# Shaping a nanobody against a DUF1491 family protein

The target is a DUF1491 family protein from Alphaproteobacteria: MSVKSHIWIAAYRKRCDLEALPCVVVRKGALDAGSIYICIRINDDQVWLMGPPAGPLLDDLGDRIFEPRFETAVPQGQIDDYLARQAGYDPDIWVLEVEDRDGKAFLR

The starting design is a nanobody of 115 residues: QVQLVESGGGLVQAGGSLRLSCAASGFTGPILTMAWYRQAPGKEREWVAAIVVLTGRTKYADSVKGRFTISRDNAKNTVYLQMNSLKPEDTAVYYCYVDSDDEYWGQGTQVTVSA

Structure prediction before any mutation:
Amino acid sequence: MSVKSHIWIAAYRKRCDLEALPCVVVRKGALDAGSIYICIRINDDQVWLMGPPAGPLLDDLGDRIFEPRFETAVPQGQIDDYLARQAGYDPDIWVLEVEDRDGKAFLR
Amino acid sequence: QVQLVESGGGLVQAGGSLRLSCAASGFTGPILTMAWYRQAPGKEREWVAAIVVLTGRTKYADSVKGRFTISRDNAKNTVYLQMNSLKPEDTAVYYCYVDSDDEYWGQGTQVTVSA
């Protein structure tokens, strides 16, 4: 039984705030079960897209697992195009953007 | 105290244009994202476009890309949606959304596009 998406997001945003990482909601998804995508923005040309895992949603501690959608950081436009396609298949997705020069945002 | 006041909706023929406005006031926290959603009768609310205040970047749903433009007046906390080449499928109530210390929604403005 996983934590509802909006509750996880609120906790994640609080964690980002405590570390002075700007974290914004670009697209609001379904409150309970919307899949969560997080853009970790190093700069406009280097963005990691983190999304749901292929396997179990939660780790052994009950925390959500996120996996990169691309093997490297890529330009923001490529991620925007990818997410526009994903939203076409699943309109319930959440999209967050986090500014973090280290490219980790507690997810990598 | 937080208010989002939408305006600019109305009836327009297919191919026409409308410009929606959303004036945001009463915020004590930072405004992080301003966005437009829409809801057609019997359908779920649909994300249309967003502008990220920190970076100025804009994003669009595929269904409106190239036809709609979101913009923001930095001085007035007002977000706009310029809607061109309107189609009957764009008929919906359009809602302003703001991400700040919480999520905030406007009352909605009706857009009706006739054939």
């Amino acid at each position: 039984m996983s934590v509802k998406s909006h509750i996880w997001i609120a906790a994640y945003r609080k964690r980002c705030d405590l570390e002075a990482l700007p974290c914004v909601v670009v697209r609001k998804g379904a409150l309970d079960a919307g899949s969560i995508y997080i853009c970790i923005r190093i700069n406009d040309d280097q963005v990691w897209l983190m999304g749901p895992p292929a396997g179990p949603l939660l780790d052994d501690l009950g925390d959500r697992i996120f996996e990169p959608r691309f093997e490297t950081a890529v330009p923001q436009g490529q991620i925007d195009d990818y997410l526009a396609r994903q939203a076409g298949y699943d309109p319930d997705i959440w999209v967050l953007e986090v500014e973090d020069r280290d490219g980790k945002a507690f997810l990598r | 105290q937080v208010q989002l006041v939408e305006s600019g909706g109305g009836l327009v023929q297919a191919g026409g244009s409308l410009r929606l406005s959303c004036a945001a006031s009463g915020f004590t926290g930072p405004i992080l994202t301003m966005a437009w959603y829409r809801q057609a009768p019997g359908k779920e609310r649909e994300w249309v476009a967003a502008i990220v205040v920190l970076t100025g970047r804009t994003k669009y749903a595929d269904s409106v890309k190239g036809r709609f433009t979101i913009s923001r007046d930095n001085a007035k906390n007002t977000v706009y949606l310029q809607m061109n080449s309107l189609k009957p499928e764009d008929t919906a109530v359009y809602y302003c959304y703001v991400d700040s210390d919480d999520e905030y929604w406007g009352q909605g403005t009706q857009v009706t596009v006739s054939a």

The nanobody lies along the target's strand from C23 to R27. Its T33, Y37, W47 and D99 hydrogen-bond to the target backbone from V25 to K28, while its L32, V52 and L54 rest on target V24 and P22. Salt bridges surround this patch. Numbering is sequential along each chain and follows no antibody scheme.

All structures and outcomes here reflect a model's view of the interface, and none is a laboratory measurement. Each mutant is compared with the parent sequence, the best design so far. Every replacement is in the nanobody.

## 1. Position 52

V52, in CDR2, packs against target V24. What follows from V to K at position 52?

Prediction: The modelled interface deteriorates sharply, and no reliable pose emerges. A long, charged side chain probably suits this nonpolar spot poorly.

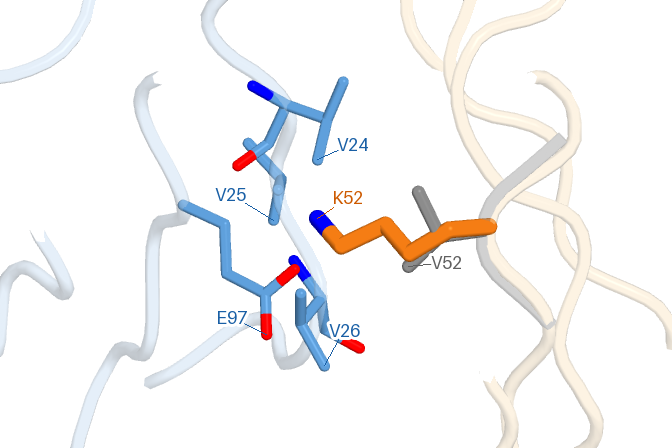
V to K at position 52 on the parent's pose, near target V24 and V26, with the old side chain gray, the new one orange and target residues blue. Throughout, dashed lines are the polar contacts of just the one model drawn; the text counts only contacts that most of the models share.

## 2. Position 52

What about V to F at position 52, putting a ring where valine meets target V24?

Prediction: This is expected to be a much weaker binder, with no settled placement. Phenylalanine is nonpolar but may be too bulky here.

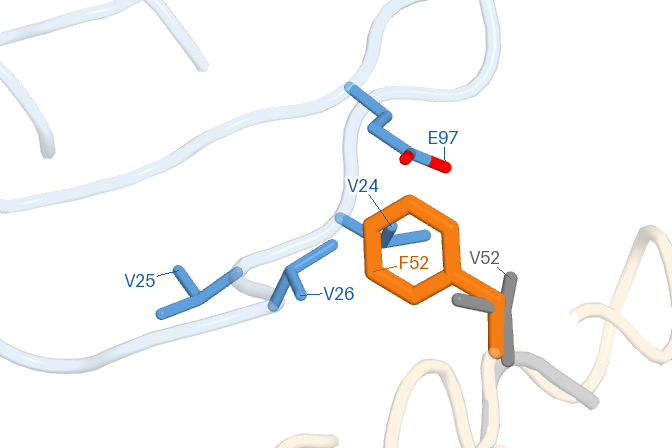
V to F at position 52 on the parent's pose, near target V24 and V26.

## 3. Positions 50, 57 and 103

A50 grazes target V26. R57 touches target Q76 and pairs with D80, but sits near the like-charged R41. E103 pairs with target K28. What do A to V at position 50, R to L at position 57 and E to T at position 103 do?

Prediction: The predicted effect is strongly negative. The nanobody shifts, bringing V50 onto target A20 and P22 and L57 onto A20, while T103 only brushes R13. Nanobody W47 loses its backbone hydrogen bond, and K59 its bridge to target E97. No single replacement can be blamed.

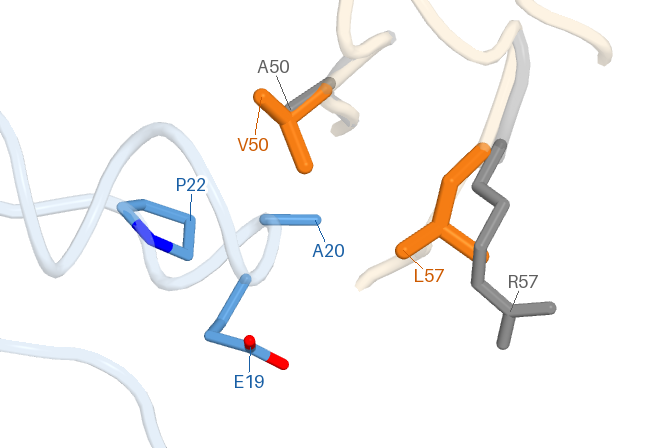
R to L at position 57 and A to V at position 50 near target E19, A20 and P22, with the parent laid onto the mutant's pose.

## 4. Positions 32, 57 and 59

L32 rests on target V24, R57 pairs with target D80, and K59 with D80 and E97. How do L to W at position 32, R to F at position 57 and K to L at position 59 fare?

Prediction: Together they are predicted to weaken binding greatly, leaving the pose uncertain. Lost charge pairs or added bulk could be responsible.

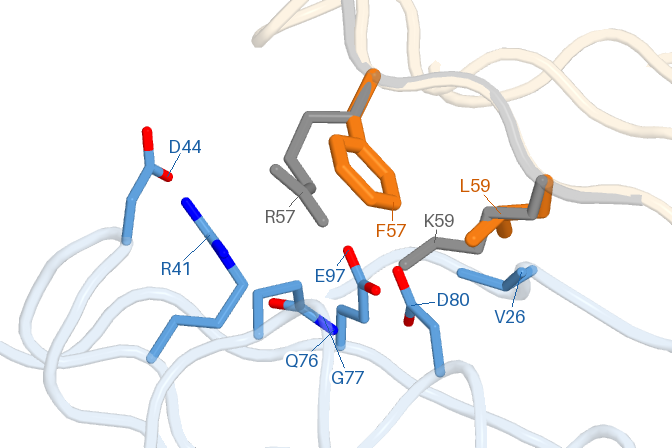
R to F at position 57 and K to L at position 59 on the parent's pose, near target R41, D80 and E97.

## 5. Positions 32, 99 and 103

L32 touches target V24. D99 pairs with target R13 and binds the V25 backbone, and E103 pairs with target K28. What comes of L to M at position 32, D to S at position 99 and E to Y at position 103?

Prediction: The set is predicted to be very harmful, and the model cannot place it confidently. Removing the CDR3 acids that face basic target residues is a plausible cause.

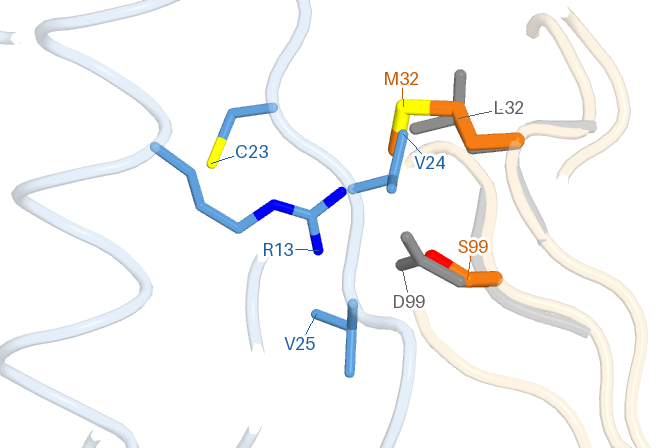
L to M at position 32 and D to S at position 99 on the parent's pose, near target R13, V24 and V25.

## 6. Position 99

D99 holds target R13 and V25. What does D to H at position 99 do alone?

Prediction: A far weaker binder is expected, with no dependable pose. Histidine is larger and lacks the negative charge, so it probably cannot fill aspartate's role.

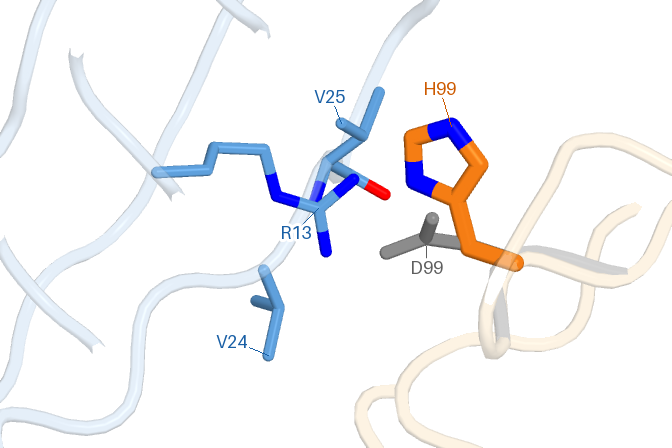
D to H at position 99 on the parent's pose, near target R13 and V25.

## 7. Positions 32, 99 and 103

These positions meet target V24, R13 and K28, respectively. What about L to F at position 32, D to V at position 99 and E to D at position 103?

Prediction: The modelled interface deteriorates severely, and its geometry is unresolved. Losing D99 is a likely contributor, though the replacements cannot be separated here.

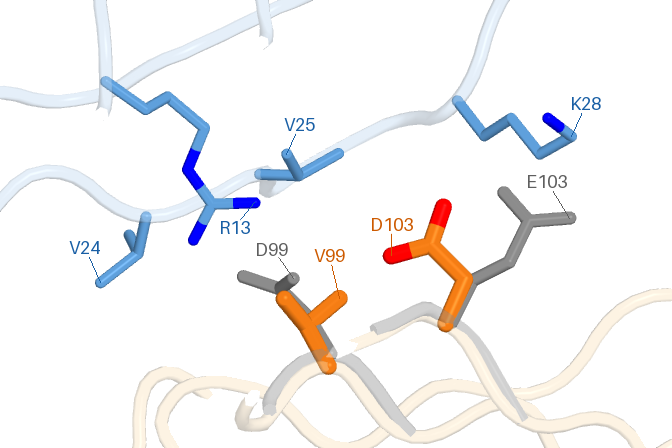
E to D at position 103 and D to V at position 99 on the parent's pose, near target R13, V25 and K28.

## 8. Positions 29, 30 and 57

G29 and P30 make no lasting target contact, while R57 reaches target Q76 and D80. What follows from G to S at position 29, P to S at position 30 and R to Y at position 57?

Prediction: The predicted effect is heavily negative, without a trustworthy pose. Glycine and proline may shape CDR1, or tyrosine may fit badly.

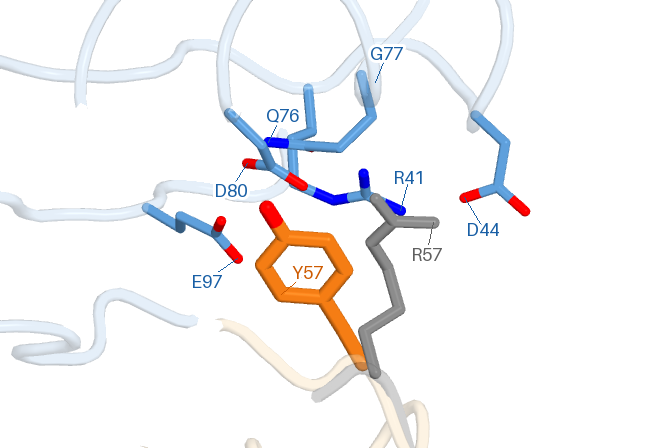
R to Y at position 57 on the parent's pose, near target R41, Q76 and D80.

## 9. Position 99

D99 engages target R13 and the V25 backbone. How does D to E at position 99, which keeps the charge, compare?

Prediction: It is predicted to weaken binding drastically, and no convincing pose remains. The extra methylene probably keeps the acid from serving both partners.

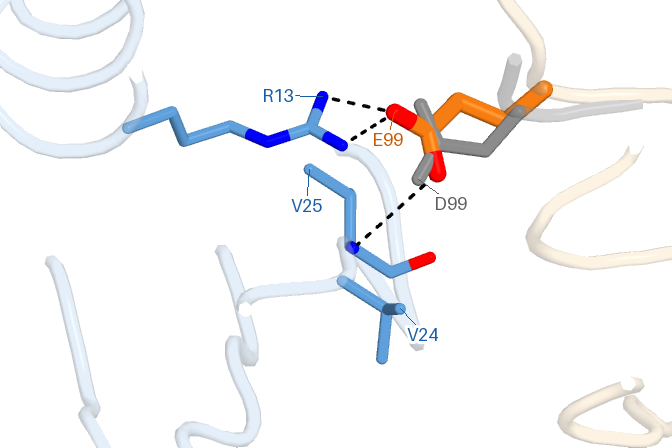
D to E at position 99, near target R13, V24 and V25.

## 10. Positions 33, 59 and 103

T33 packs on target V25 and bonds to its backbone. K59 pairs with target D80 and E97, and E103 with K28. What do T to Q at position 33, K to S at position 59 and E to Y at position 103 do?

Prediction: The combination is predicted to be highly harmful, with the placement left in doubt. It removes charge pairs and may crowd the strand.

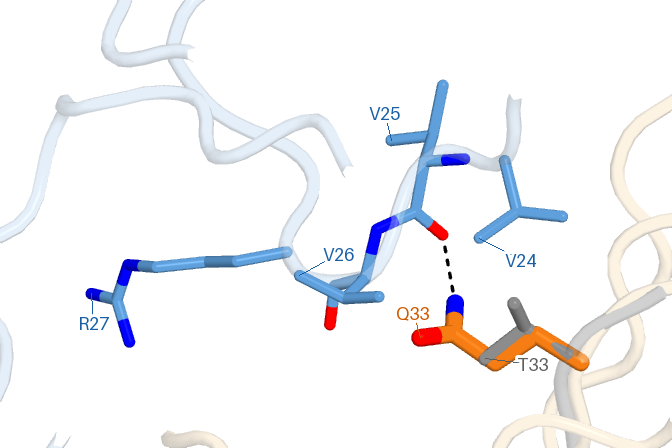
T to Q at position 33, near target V24 to R27.

## 11. Positions 52, 57 and 103

V52 touches target V24, R57 lies between target D80 and R41, and E103 pairs with target K28. What comes of V to I at position 52, R to N at position 57 and E to D at position 103?

Prediction: The modelled interface improves, and this mutant becomes the parent sequence. I52 still packs on target V24, and D103 keeps the K28 bridge. N57 only skims target R41 and D44. Relieving repulsion from R41 may outweigh the lost D80 bridge, but no replacement is isolated.

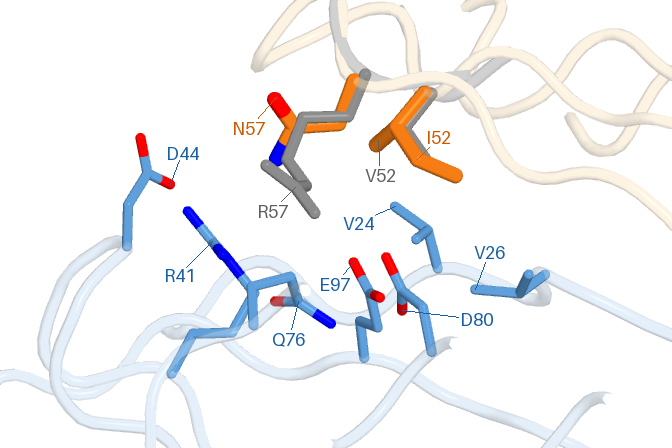
R to N at position 57 and V to I at position 52, near target V24, R41, D44 and D80.

## 12. Position 97

Y97, in CDR3, leans on target K28. What does Y to W at position 97 do?

Prediction: It is predicted to strengthen binding and is carried forward. W97 covers target V25 as well as K28. Nanobody I52 now also reaches target V26, while nanobody W105 leaves K28. The broader ring likely fills this surface better.

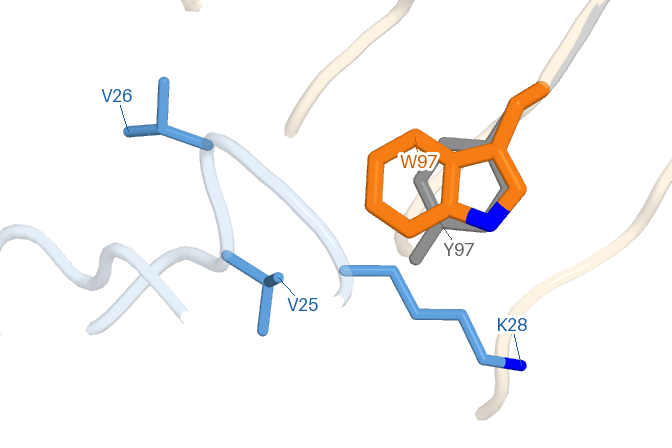
Y to W at position 97, near target V25, V26 and K28.

## 13. Position 52

I52 packs on target V24 and V26. What happens on going back, with I to V at position 52?

Prediction: The change is predicted to be harmless, and the parent keeps I52. Valine touches those residues only lightly, but nanobody L54 gains target E99 and N57 hydrogen-bonds to target D44, perhaps compensating. Isoleucine therefore seems unlikely to explain mutant 11's gain.

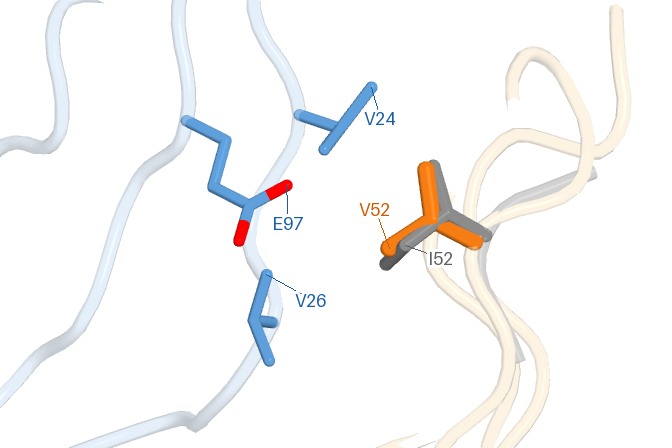
I to V at position 52, near target V24, V26 and E97.

## 14. Positions 59, 99 and 103

K59 pairs with target D80 and E97, D99 with R13, and D103 with K28. How do K to S at position 59, D to S at position 99 and D to G at position 103 fare?

Prediction: This is expected to be a much weaker binder, lacking any assured pose. Stripping these salt bridges together probably removes much of what orients the nanobody.

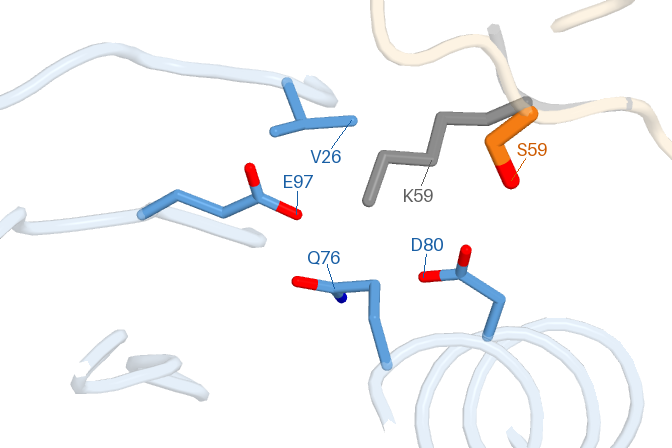
K to S at position 59 on the parent's pose, near target V26, D80 and E97.

## 15. Position 33

T33 both packs on target V25 and bonds to its backbone. What about T to S at position 33?

Prediction: The predicted effect is negative. Serine keeps the hydrogen bond but loses the packing, suggesting that threonine's methyl group matters.

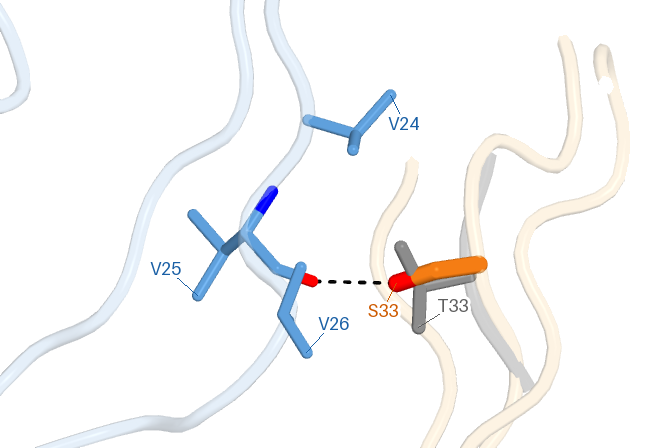
T to S at position 33, near target V24, V25 and V26.

## 16. Position 32

L32 rests on target V24. What follows from L to V at position 32?

Prediction: The modelled interface deteriorates markedly. V32 still touches target V24, but nanobody I52 loses target V26 and D99 loses its backbone hydrogen bond. The shorter side chain may change how the loops seat.

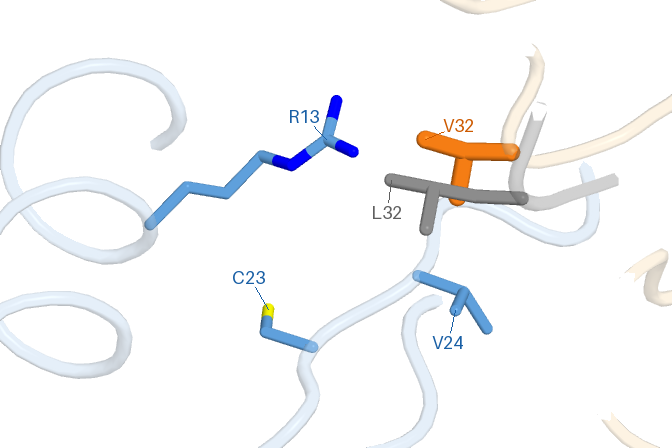
L to V at position 32, near target R13, C23 and V24.

## 17. Positions 97, 99 and 103

W97 covers target V25 and K28, D99 holds R13 and V25, and D103 pairs with K28. What do W to Y at position 97, D to E at position 99 and D to E at position 103 do?

Prediction: They are predicted to weaken binding substantially. The salt bridges survive, but E99 misses the backbone bond and Y97 reaches only target K28. Nanobody L32 and T33 lose their packing, although D62 gains target A84. Given mutant 9, the longer acid at position 99 probably contributes.

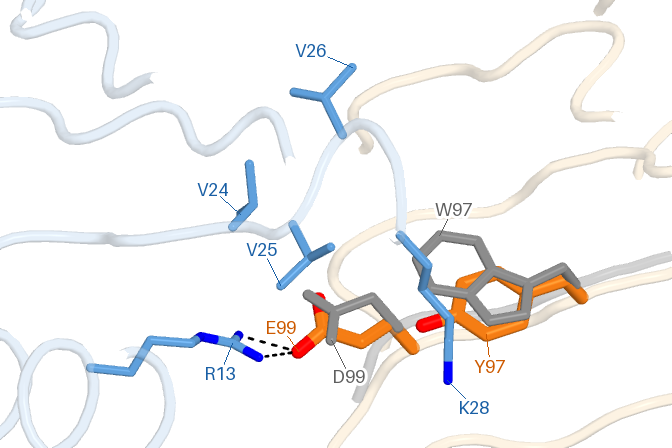
D to E at position 99 and W to Y at position 97, near target R13, V25 and K28.

## 18. Position 32

What comes of L to P at position 32, where leucine meets target V24?

Prediction: A far weaker binder is expected. P32 still packs on target V24, so the contacts do not explain the drop. Proline may distort CDR1.

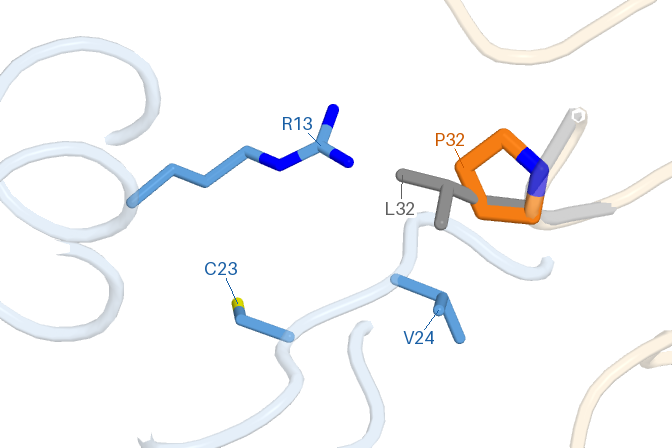
L to P at position 32, near target R13, C23 and V24.

## 19. Position 99

D99 links target R13 and V25. How does D to V at position 99 fare alone?

Prediction: It is predicted to be very harmful. Valine makes only glancing contact with either, and packing by nanobody T33, L54 and W97 is reduced. Aspartate's polar bonds appear to hold the surrounding interface in place.

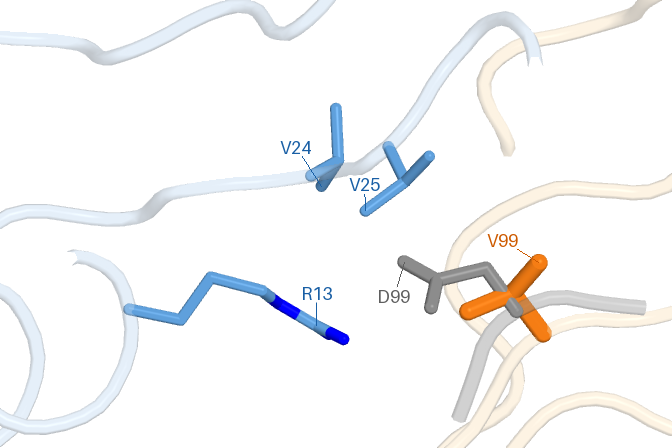
D to V at position 99, near target R13, V24 and V25.

## What this target wants

The best design overall is mutant 12: QVQLVESGGGLVQAGGSLRLSCAASGFTGPILTMAWYRQAPGKEREWVAAIIVLTGNTKYADSVKGRFTISRDNAKNTVYLQMNSLKPEDTAVYYCWVDSDDDYWGQGTQVTVSA

It carries I52, N57, W97 and D103. Its modelled interface is confident, and it is expected to be a much stronger binder than the starting design.

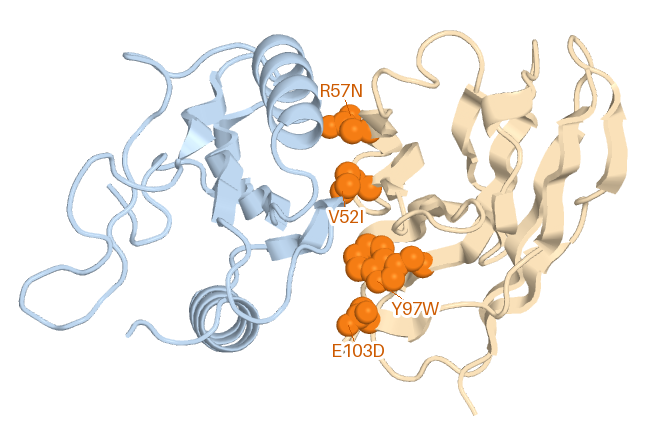
The final complex, with the target pale blue, the nanobody pale orange and side chains that differ from the start as orange spheres.

The predictions favor a close fit along the target's V24 to K28 stretch. In the nanobody, that means leucine at 32, threonine at 33, valine or isoleucine at 52, and tryptophan at 97. Aspartate at 99 has just the charge and length to reach both target R13 and the V25 backbone.

The favored design also keeps an acid at 103 for target K28, lysine at 59 for target D80 and E97, and a neutral asparagine at 57 near target R41, though these positions change only in combinations. Framework Y37, W47 and K65 keep their contacts but are never varied.

The predictions disfavor lysine or phenylalanine at 52, valine or proline at 32, serine at 33, and every tested substitute for D99, even glutamate.